# Designing a minibinder against a Companilactobacillus PTS EIIA type-2 domain-containing protein

Target sequence: MFKIFRKNHTTANIELKDNNQLSALKLAAKKAADEFNIDEQNIQSSIFASAAAGNIIIEDRAVFMFATSEKKSNVHTMTLTFKDPIAWGNDKTPIDYIIVGIFPEDSEQSTVDDMTDKITNIMHDKSSQLDDIKFNDSGLNKLNQSFTD

Starting binder: MAEDFDLENIDPERDEDAFRRWAERLVRDQLRHLRRRGHEDATLETVAEALIAFSNDAMAPLLRDLKRRLQ

Folding the sequences together gives this model.
């Protein structure tokens, strides 16, 4: 099969009927499974485990979580934005960006930490633009692509 | 795998059994992932507590009951 240039894996301006953390996590898992052709049950439990271990909150509005897959040889990212913020965690932080990093199963923690730092720095550098990017399909795609450049 | 309910439109009387089975599997699988990642403090109780915190008024009572049964 030929390698094809692919769009970033993003969905902008999502509306949940019940705007809660559980629904957002389940949606993130389904989209990751569909976008990356991964078993939904396995990626779901991996994403939920990341959330249960504690989330990395970036710029008081984004959450980064990592997941692993036996099917991947490289790090991939998926970014979702939500029309209405989700009250996230015990602090009820209003989150409107979810970033999922999908790592090879055998990734070392230093690889996860390096990607976390890179994403954190990019989000910080773009902080004044995040309100506009959140609703812009092209801008969101470019943002997500920059995480893995 | 067997999603006989819609999480965004859960009906506690109709969906209780399907939701409970899904949540139990999810809690057990999460614990397995956490322990592989070095979170040896993690227990079924702490994972279930996180799931309750993620939920809403319709789901939380079902998840509290699940937590009790898993102990």
């Amino acid at each position: 099969m030929f390698k094809i240039f692919r769009k970033n894996h993003t969905t902008a301006n999502i509306e949940l009927k019940d705007n809660n953390q559980l629904s957002a996590l389940k949606l993130a898992a389904k989209k990751a499974a569909d976008e990356f052709n991964i078993d939904e049950q396995n990626i779901q439990s991996s994403i939920f485990a990341s959330a249960a271990a504690g989330n990395i909150i970036i710029e008081d509005r984004a959450v980064f979580m990592f997941a692993t897959s036996e099917k991947k040889s490289n790090v991939h990212t998926m970014t979702l934005t939500f029309k209405d913020p989700i009250a996230w965690g015990n602090d009820k932080t209003p989150i409107d960006y979810i970033i999922v990093g999908i790592f090879p199963e055998d990734s070392e923690q230093s690889t996860v930490d390096d990607m976390t730092d890179k994403i954190t720095n990019i989000m910080h550098d773009k902080s004044s633009q995040l309100d506009d990017i959140k609703f812009n399909d092209s801008g969101l795609n470019k943002l997500n692509q920059s995480f893995t450049d | 795998m067997a999603e006989d309910f819609d999480l965004e439109n859960i009906d506690p009387e109709r969906d209780e059994d399907a939701f409970r089975r899904w949540a139990e599997r999810l809690v057990r699988d999460q614990l397995r992932h956490l322990r592989r990642r070095g979170h040896e403090d993690a227990t079924l109780e702490t994972v279930a507590e996180a799931l309750i915190a993620f939920s809403n008024d319709a789901m939380a009572p079902l998840l509290r009951d699940l937590k009790r049964r898993l102990q």

All complexes here are computer models, and every binding outcome is a prediction drawn from them, not a measurement.

## 1. What does W22L/R37W/F54Y do to the starting binder?

Result: The candidate is predicted to impair binding severely, and cannot be placed reliably on the target. Originally, binder Trp22 lies against target Lys26 and Gln44, Arg37 hydrogen-bonds to target Ser46, and Phe54 covers a largely hydrophobic patch including target Leu22, Leu25 and Phe48. Any of the mutations could be responsible.

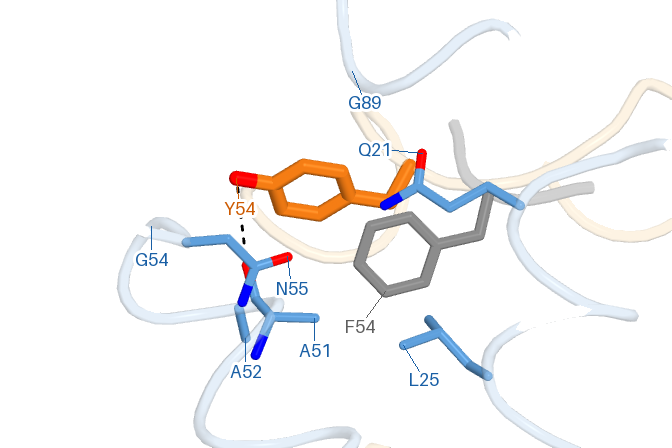
F54Y near target Gln21, Leu25 and Ala51, with the old side chain gray, the new one orange and target residues blue. Dashes in these pictures mark polar contacts in a single prediction; some don't hold up in repeat predictions, and the text doesn't count them.

## 2. How does L7A/R37N/A53S fare?

Result: Predicted binding is greatly impaired, with no dependable pose. Shortening binder Leu7 may sacrifice contact with target Leu22 and Lys26, and Asn37 may fall short of target Ser46. Binder Ala53 only grazed the target.

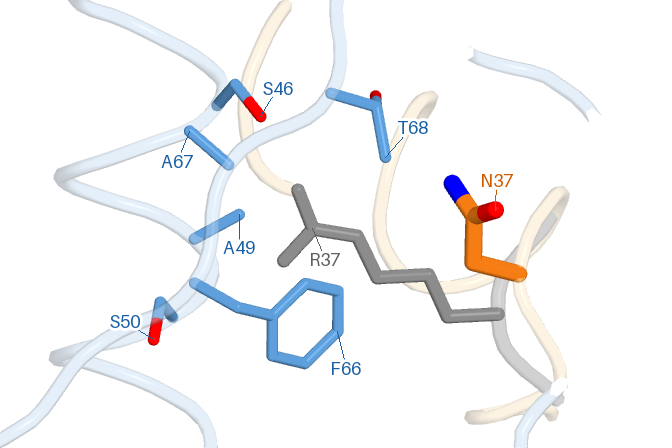
R37N, overlaid on the earlier pose, near target Ser46 and Phe66.

## 3. What happens with L51F?

Result: This mutation is predicted to impair binding sharply. Leu51, on the binder's second helix, rests against target Phe48. The candidate has no convincing pose, perhaps because a rigid ring is too bulky here.

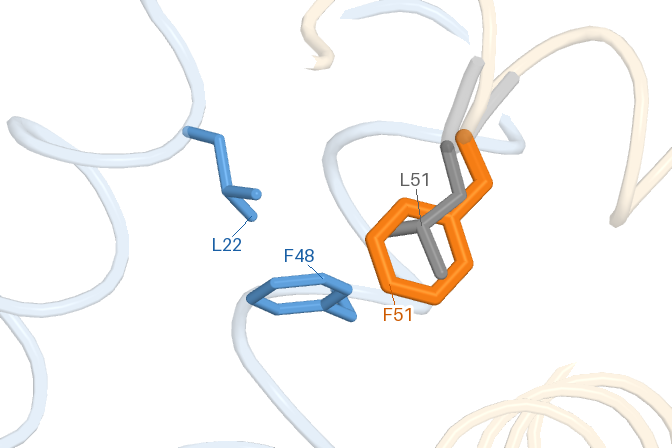
L51F beside target Leu22 and Phe48.

## 4. What is the effect of H39P?

Result: Binding is predicted to be badly impaired, and the placement becomes uncertain. The binder's loop residue His39 touches target Ala53. Proline restricts the backbone and may distort this turn between helices.

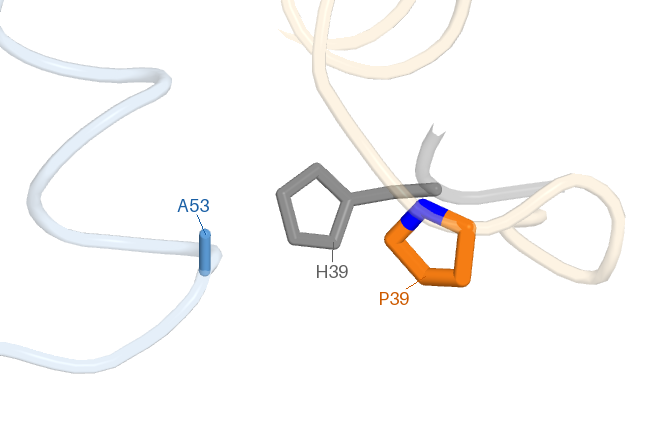
H39P, overlaid on the earlier pose, beside target Ala53.

## 5. What does F54M change?

Result: F54M is predicted to improve binding and is carried forward. Binder Met54 retains contact with target Gln21, Phe48 and Ala51 but gives up Leu22 and Leu25. Elsewhere, binder Arg25 gains a hydrogen bond to target Gln41, while Glu3 loses its salt bridge to target Lys26. A flexible side chain may settle more easily than the ring.

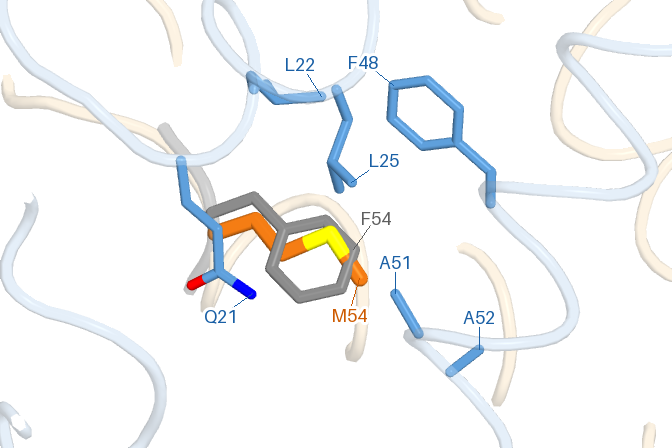
F54M among target Gln21, Leu22, Leu25, Phe48 and Ala51.

## 6. How does the best design so far respond to D29Y?

Result: A large impairment of binding is predicted, without a trustworthy pose. Asp29, on the binder's first helix, only brushes target Ser45, so lost contacts explain little.

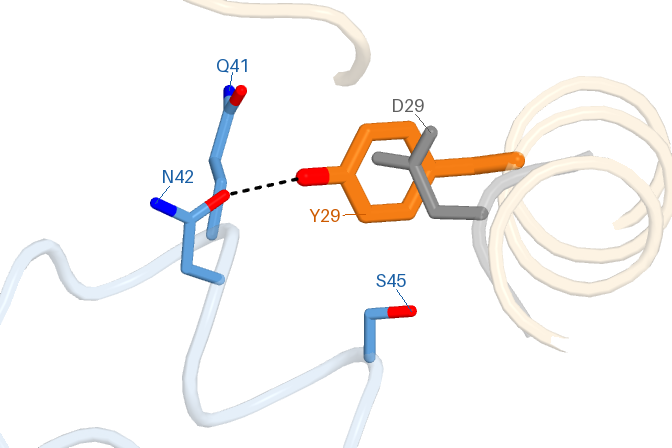
D29Y near target Gln41, Asn42 and Ser45.

## 7. What comes of E8Q?

Result: The mutation is predicted to improve binding, and joins F54M in the best design so far. Binder Glu8 lay against target Leu16 and Lys17. Gln8 keeps those contacts and hydrogen-bonds to target Ser23 and the backbone of Lys17 and Asp18. A neutral amide, which both donates and accepts hydrogen bonds, plausibly suits this loop.

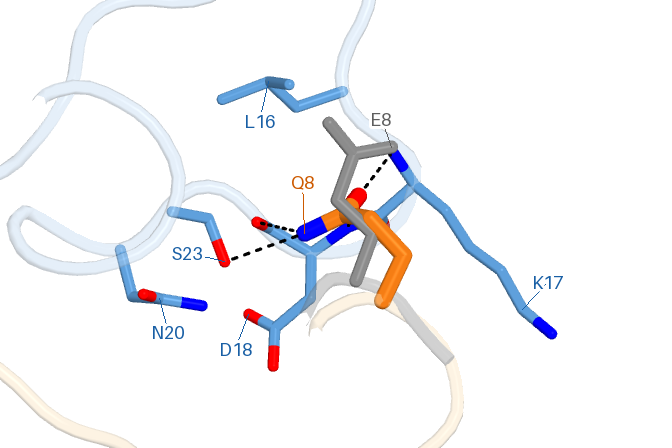
E8Q beside target Leu16, Lys17, Asp18 and Ser23.

## 8. What does L63N do?

Result: It is predicted to impair binding heavily, leaving the pose unresolved. Leu63, on the binder's third helix, hardly reaches target Leu22, so polar asparagine may instead disturb the binder's own hydrophobic core.

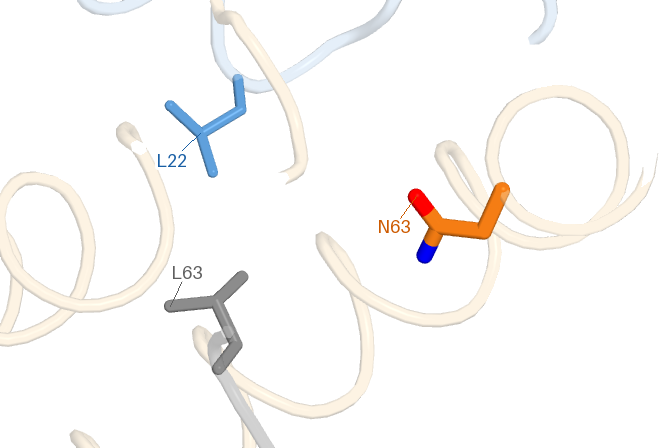
L63N, overlaid on the earlier pose, near target Leu22.

## 9. How does E3D/Q8E/E45I perform?

Result: This candidate is predicted to impair binding greatly and finds no reliable placement. Shortening binder Glu3 may strain its salt bridge with target Lys26, present again in the best design so far, and Q8E removes the amide just gained. Binder Glu45 had no lasting target contact. The effects cannot be separated.

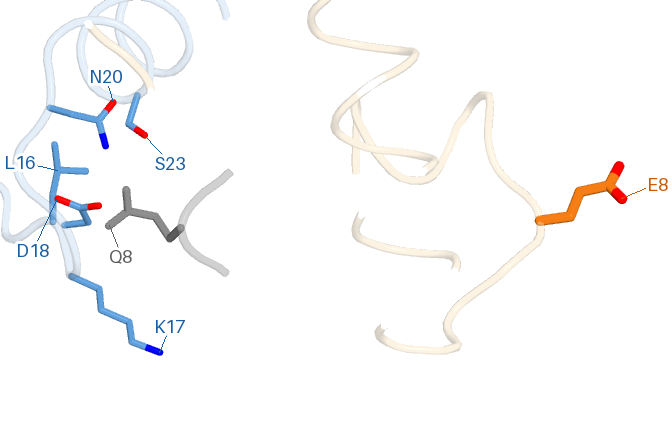
Q8E, overlaid on the earlier pose, near target Lys17, Asp18 and Ser23.

## 10. What does D29Y do with Gln8 in place?

Result: Predicted binding is again severely impaired. Binder Tyr29 presses against target Ser45, but the pose shifts, separating Leu7 from target Leu22 and Gln8 from target Leu16. New contacts elsewhere apparently do not compensate, and the ring may simply be too large.

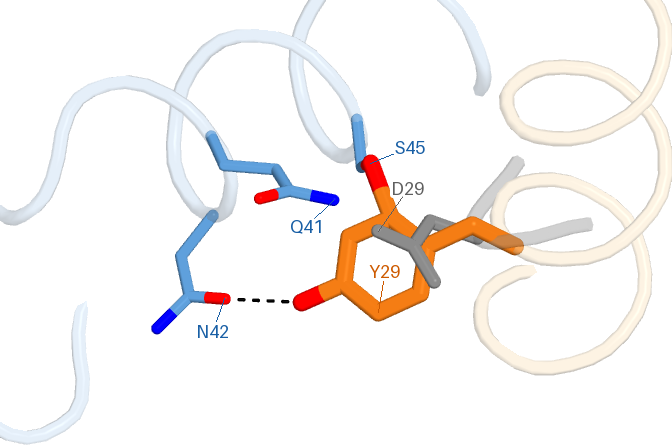
D29Y beside target Gln41, Asn42 and Ser45.

## 11. What follows from R25H?

Result: The models predict strongly impaired binding. Arg25, on the binder's first helix, hydrogen-bonds to target Gln41, whereas His25 makes no sustained contact, probably for lack of reach. Binder Leu7 and Gln8 also lose contacts.

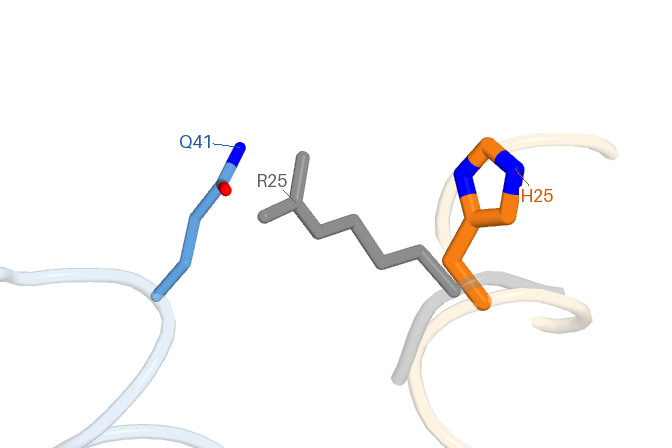
R25H near target Gln41.

## 12. What is the outcome of L7P/Q8D/M54F?

Result: Together they are predicted to impair binding. Binder Pro7 loses target Leu22, and Asp8 loses target Leu16 and the hydrogen bond to the Asp18 backbone. Phe54 regains target Leu25, and binder Asp6 forms a salt bridge with target Lys17, but these gains appear insufficient.

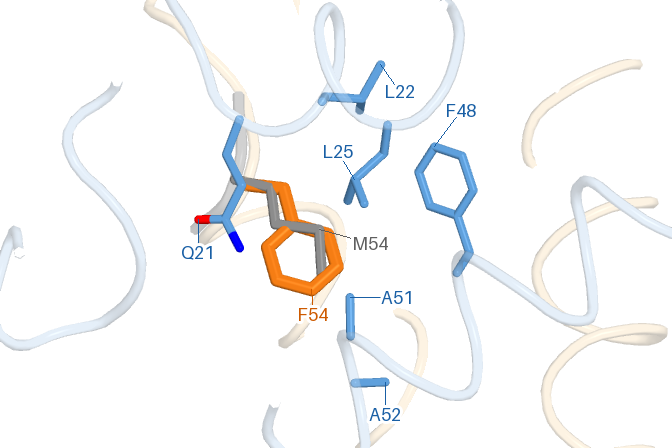
M54F among target Gln21, Leu22, Leu25 and Phe48.

## 13. What does Q30V/H33R/A50R bring?

Result: The combination is predicted to improve binding, and all three mutations are kept. Binder Gln30 touched only target Phe48, while Val30 also meets Ser45 and Ala49, a surface suited to a compact hydrophobic group. Arg33 keeps the histidine's hydrogen bond to target Ser45 and adds one to the Asn42 backbone. Arg50 bonds to the backbone of target Ala51 and Ala52, which alanine's side chain cannot do. This candidate alone cannot apportion the credit.

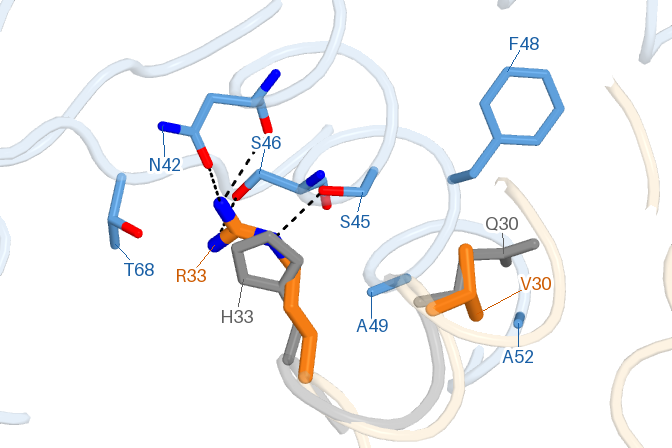
H33R and Q30V along target Asn42, Ser45, Ser46, Phe48 and Ala49.

## 14. How does E3F/R37P/L51I compare?

Result: Binding is predicted to be impaired. Binder Phe3 trades the salt bridge with target Lys26 for contact with Lys17. Pro37, a likely helix breaker, loses target Ser46 and Phe66, while Ile51 still touches target Phe48. The pose shifts, and binder Gln8 loses its hydrogen bonds to the target backbone.

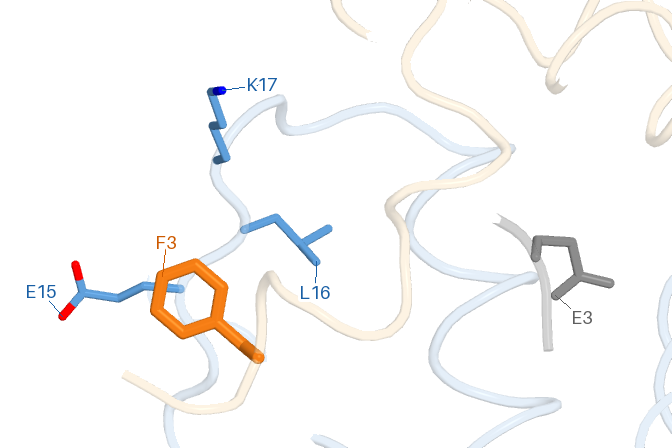
E3F near target Glu15, Leu16 and Lys17, with the old binder overlaid on the new pose.

## 15. What happens with Q8E/R33H/R50A?

Result: Predicted binding is essentially unchanged, so the best design so far stands. Binder Glu8 and Ala50 lose their predecessors' hydrogen bonds, though His33 bonds to target Asn42 and Ser45. This candidate differs from candidate 5 only by Q30V yet matches a better design, suggesting that Val30 matters and that the reverted residues are dispensable alongside it.

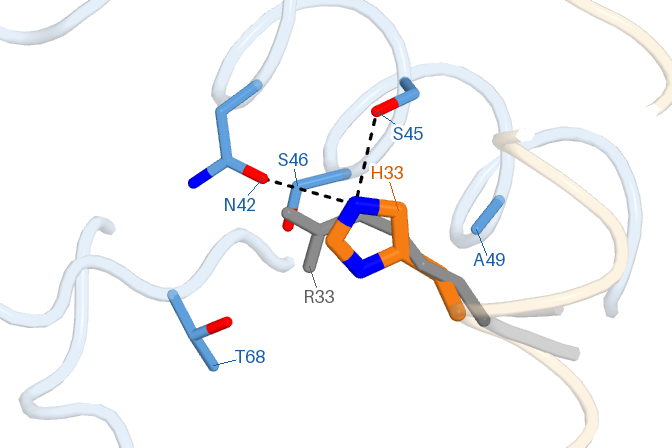
R33H near target Asn42, Ser45, Ser46 and Ala49.

## 16. What is the effect of D29E/L34F/R37K?

Result: The candidate is predicted to impair binding drastically. Binder Glu29 reaches target Ser45 and Phe34 adds target Ala52, but Lys37 loses Ser46 and Phe66 despite keeping the positive charge. Binder Val30, His39 and Met54 also lose contacts. Both added bulk and the missing arginine may contribute.

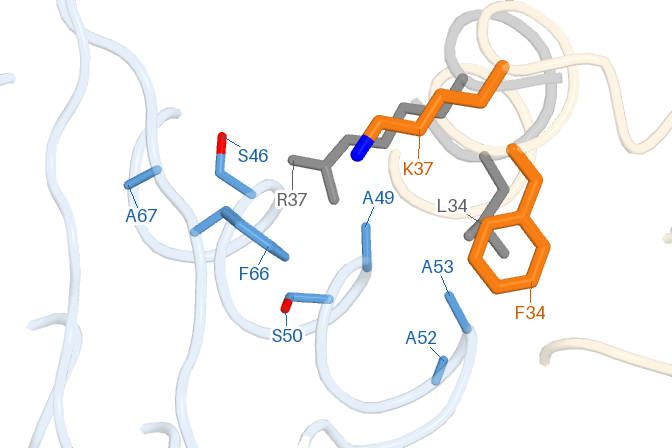
L34F and R37K near target Ser46, Ala49, Ala52, Ala53 and Phe66.

## 17. How does M54S fare?

Result: Little change in binding is predicted, and Met54 stays. Binder Ser54 loses target Phe48 and Ala51, but keeps the backbone hydrogen bonds that Met54 now makes with target Gln21 and Leu22, and adds a side-chain bond to Gln21. A large hydrophobic group therefore seems unnecessary here.

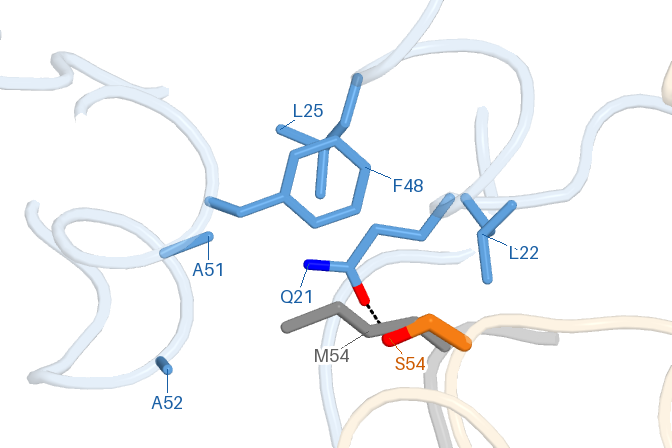
M54S among target Gln21, Leu22, Phe48 and Ala51.

## 18. What does N56M do?

Result: N56M is predicted to impair binding. The binder's loop residue Asn56 hydrogen-bonds to target Asp18. Met56 touches target Asp18 and Asn20 without that bond, probably a poor exchange on so polar a surface.

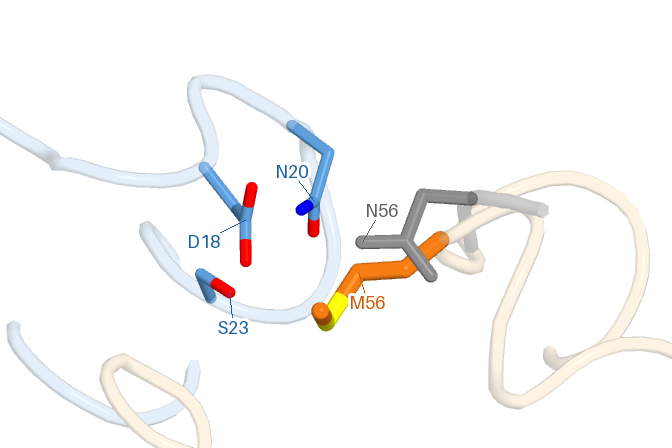
N56M beside target Asp18, Asn20 and Ser23.

## 19. What comes of N9Q?

Result: Predicted binding stays about level, and the mutation is not kept. Binder Asn9 has no persistent target contact, and Gln9 only skims target Lys26. Gains at binder Ile10 and Trp22 may offset losses at Leu7 and Gln8.

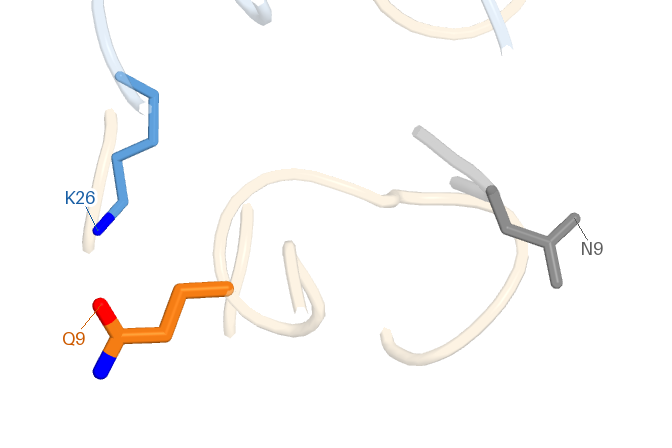
N9Q near target Lys26, with the old binder overlaid on the new pose.

## Which design is best overall?

Candidate 13, carrying E8Q/Q30V/H33R/A50R/F54M, is predicted to bind far better than the starting binder, and its interface is modeled with confidence.

Final sequence: MAEDFDLQNIDPERDEDAFRRWAERLVRDVLRRLRRRGHEDATLETVAERLIAMSNDAMAPLLRDLKRRLQ

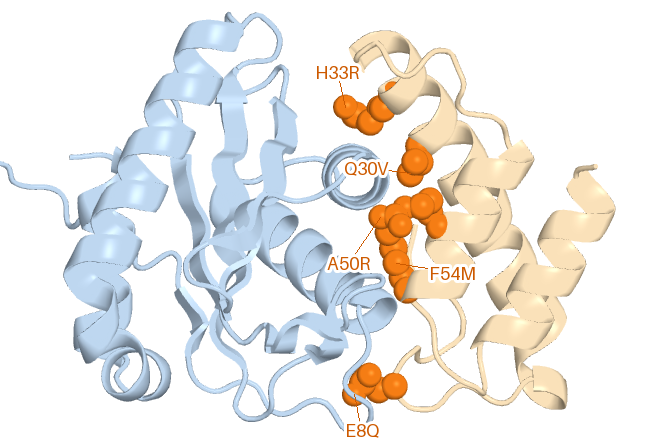
The final complex, with the target pale blue, the binder pale orange and the mutated side chains as orange spheres.

## What does this target want from a binder?

The predictions favor hydrophobic side chains of modest size against the target helix bearing Phe48 and Ala49: binder Leu26, Val30, Leu34 and Leu51. Binder Leu7, Trp22 and Met59 cover target Leu22. At binder position 54, methionine is preferred to phenylalanine, and serine does about as well as methionine.

Around these contacts, the models favor polar groups that reach their partners: binder Arg25 to target Gln41, Asn56 to target Asp18, and Arg37 to target Ser46, although Arg37 is only ever replaced alongside other mutations. Gln8 helps when introduced, but it, Arg33 and Arg50 can later be reverted together at little predicted cost.

The predictions argue against tyrosine at binder position 29, phenylalanine at 51, proline at 39, histidine at 25, methionine at 56 and asparagine at 63. Extra contact alone does not ensure better predicted binding, especially when it displaces the binder or costs a hydrogen bond.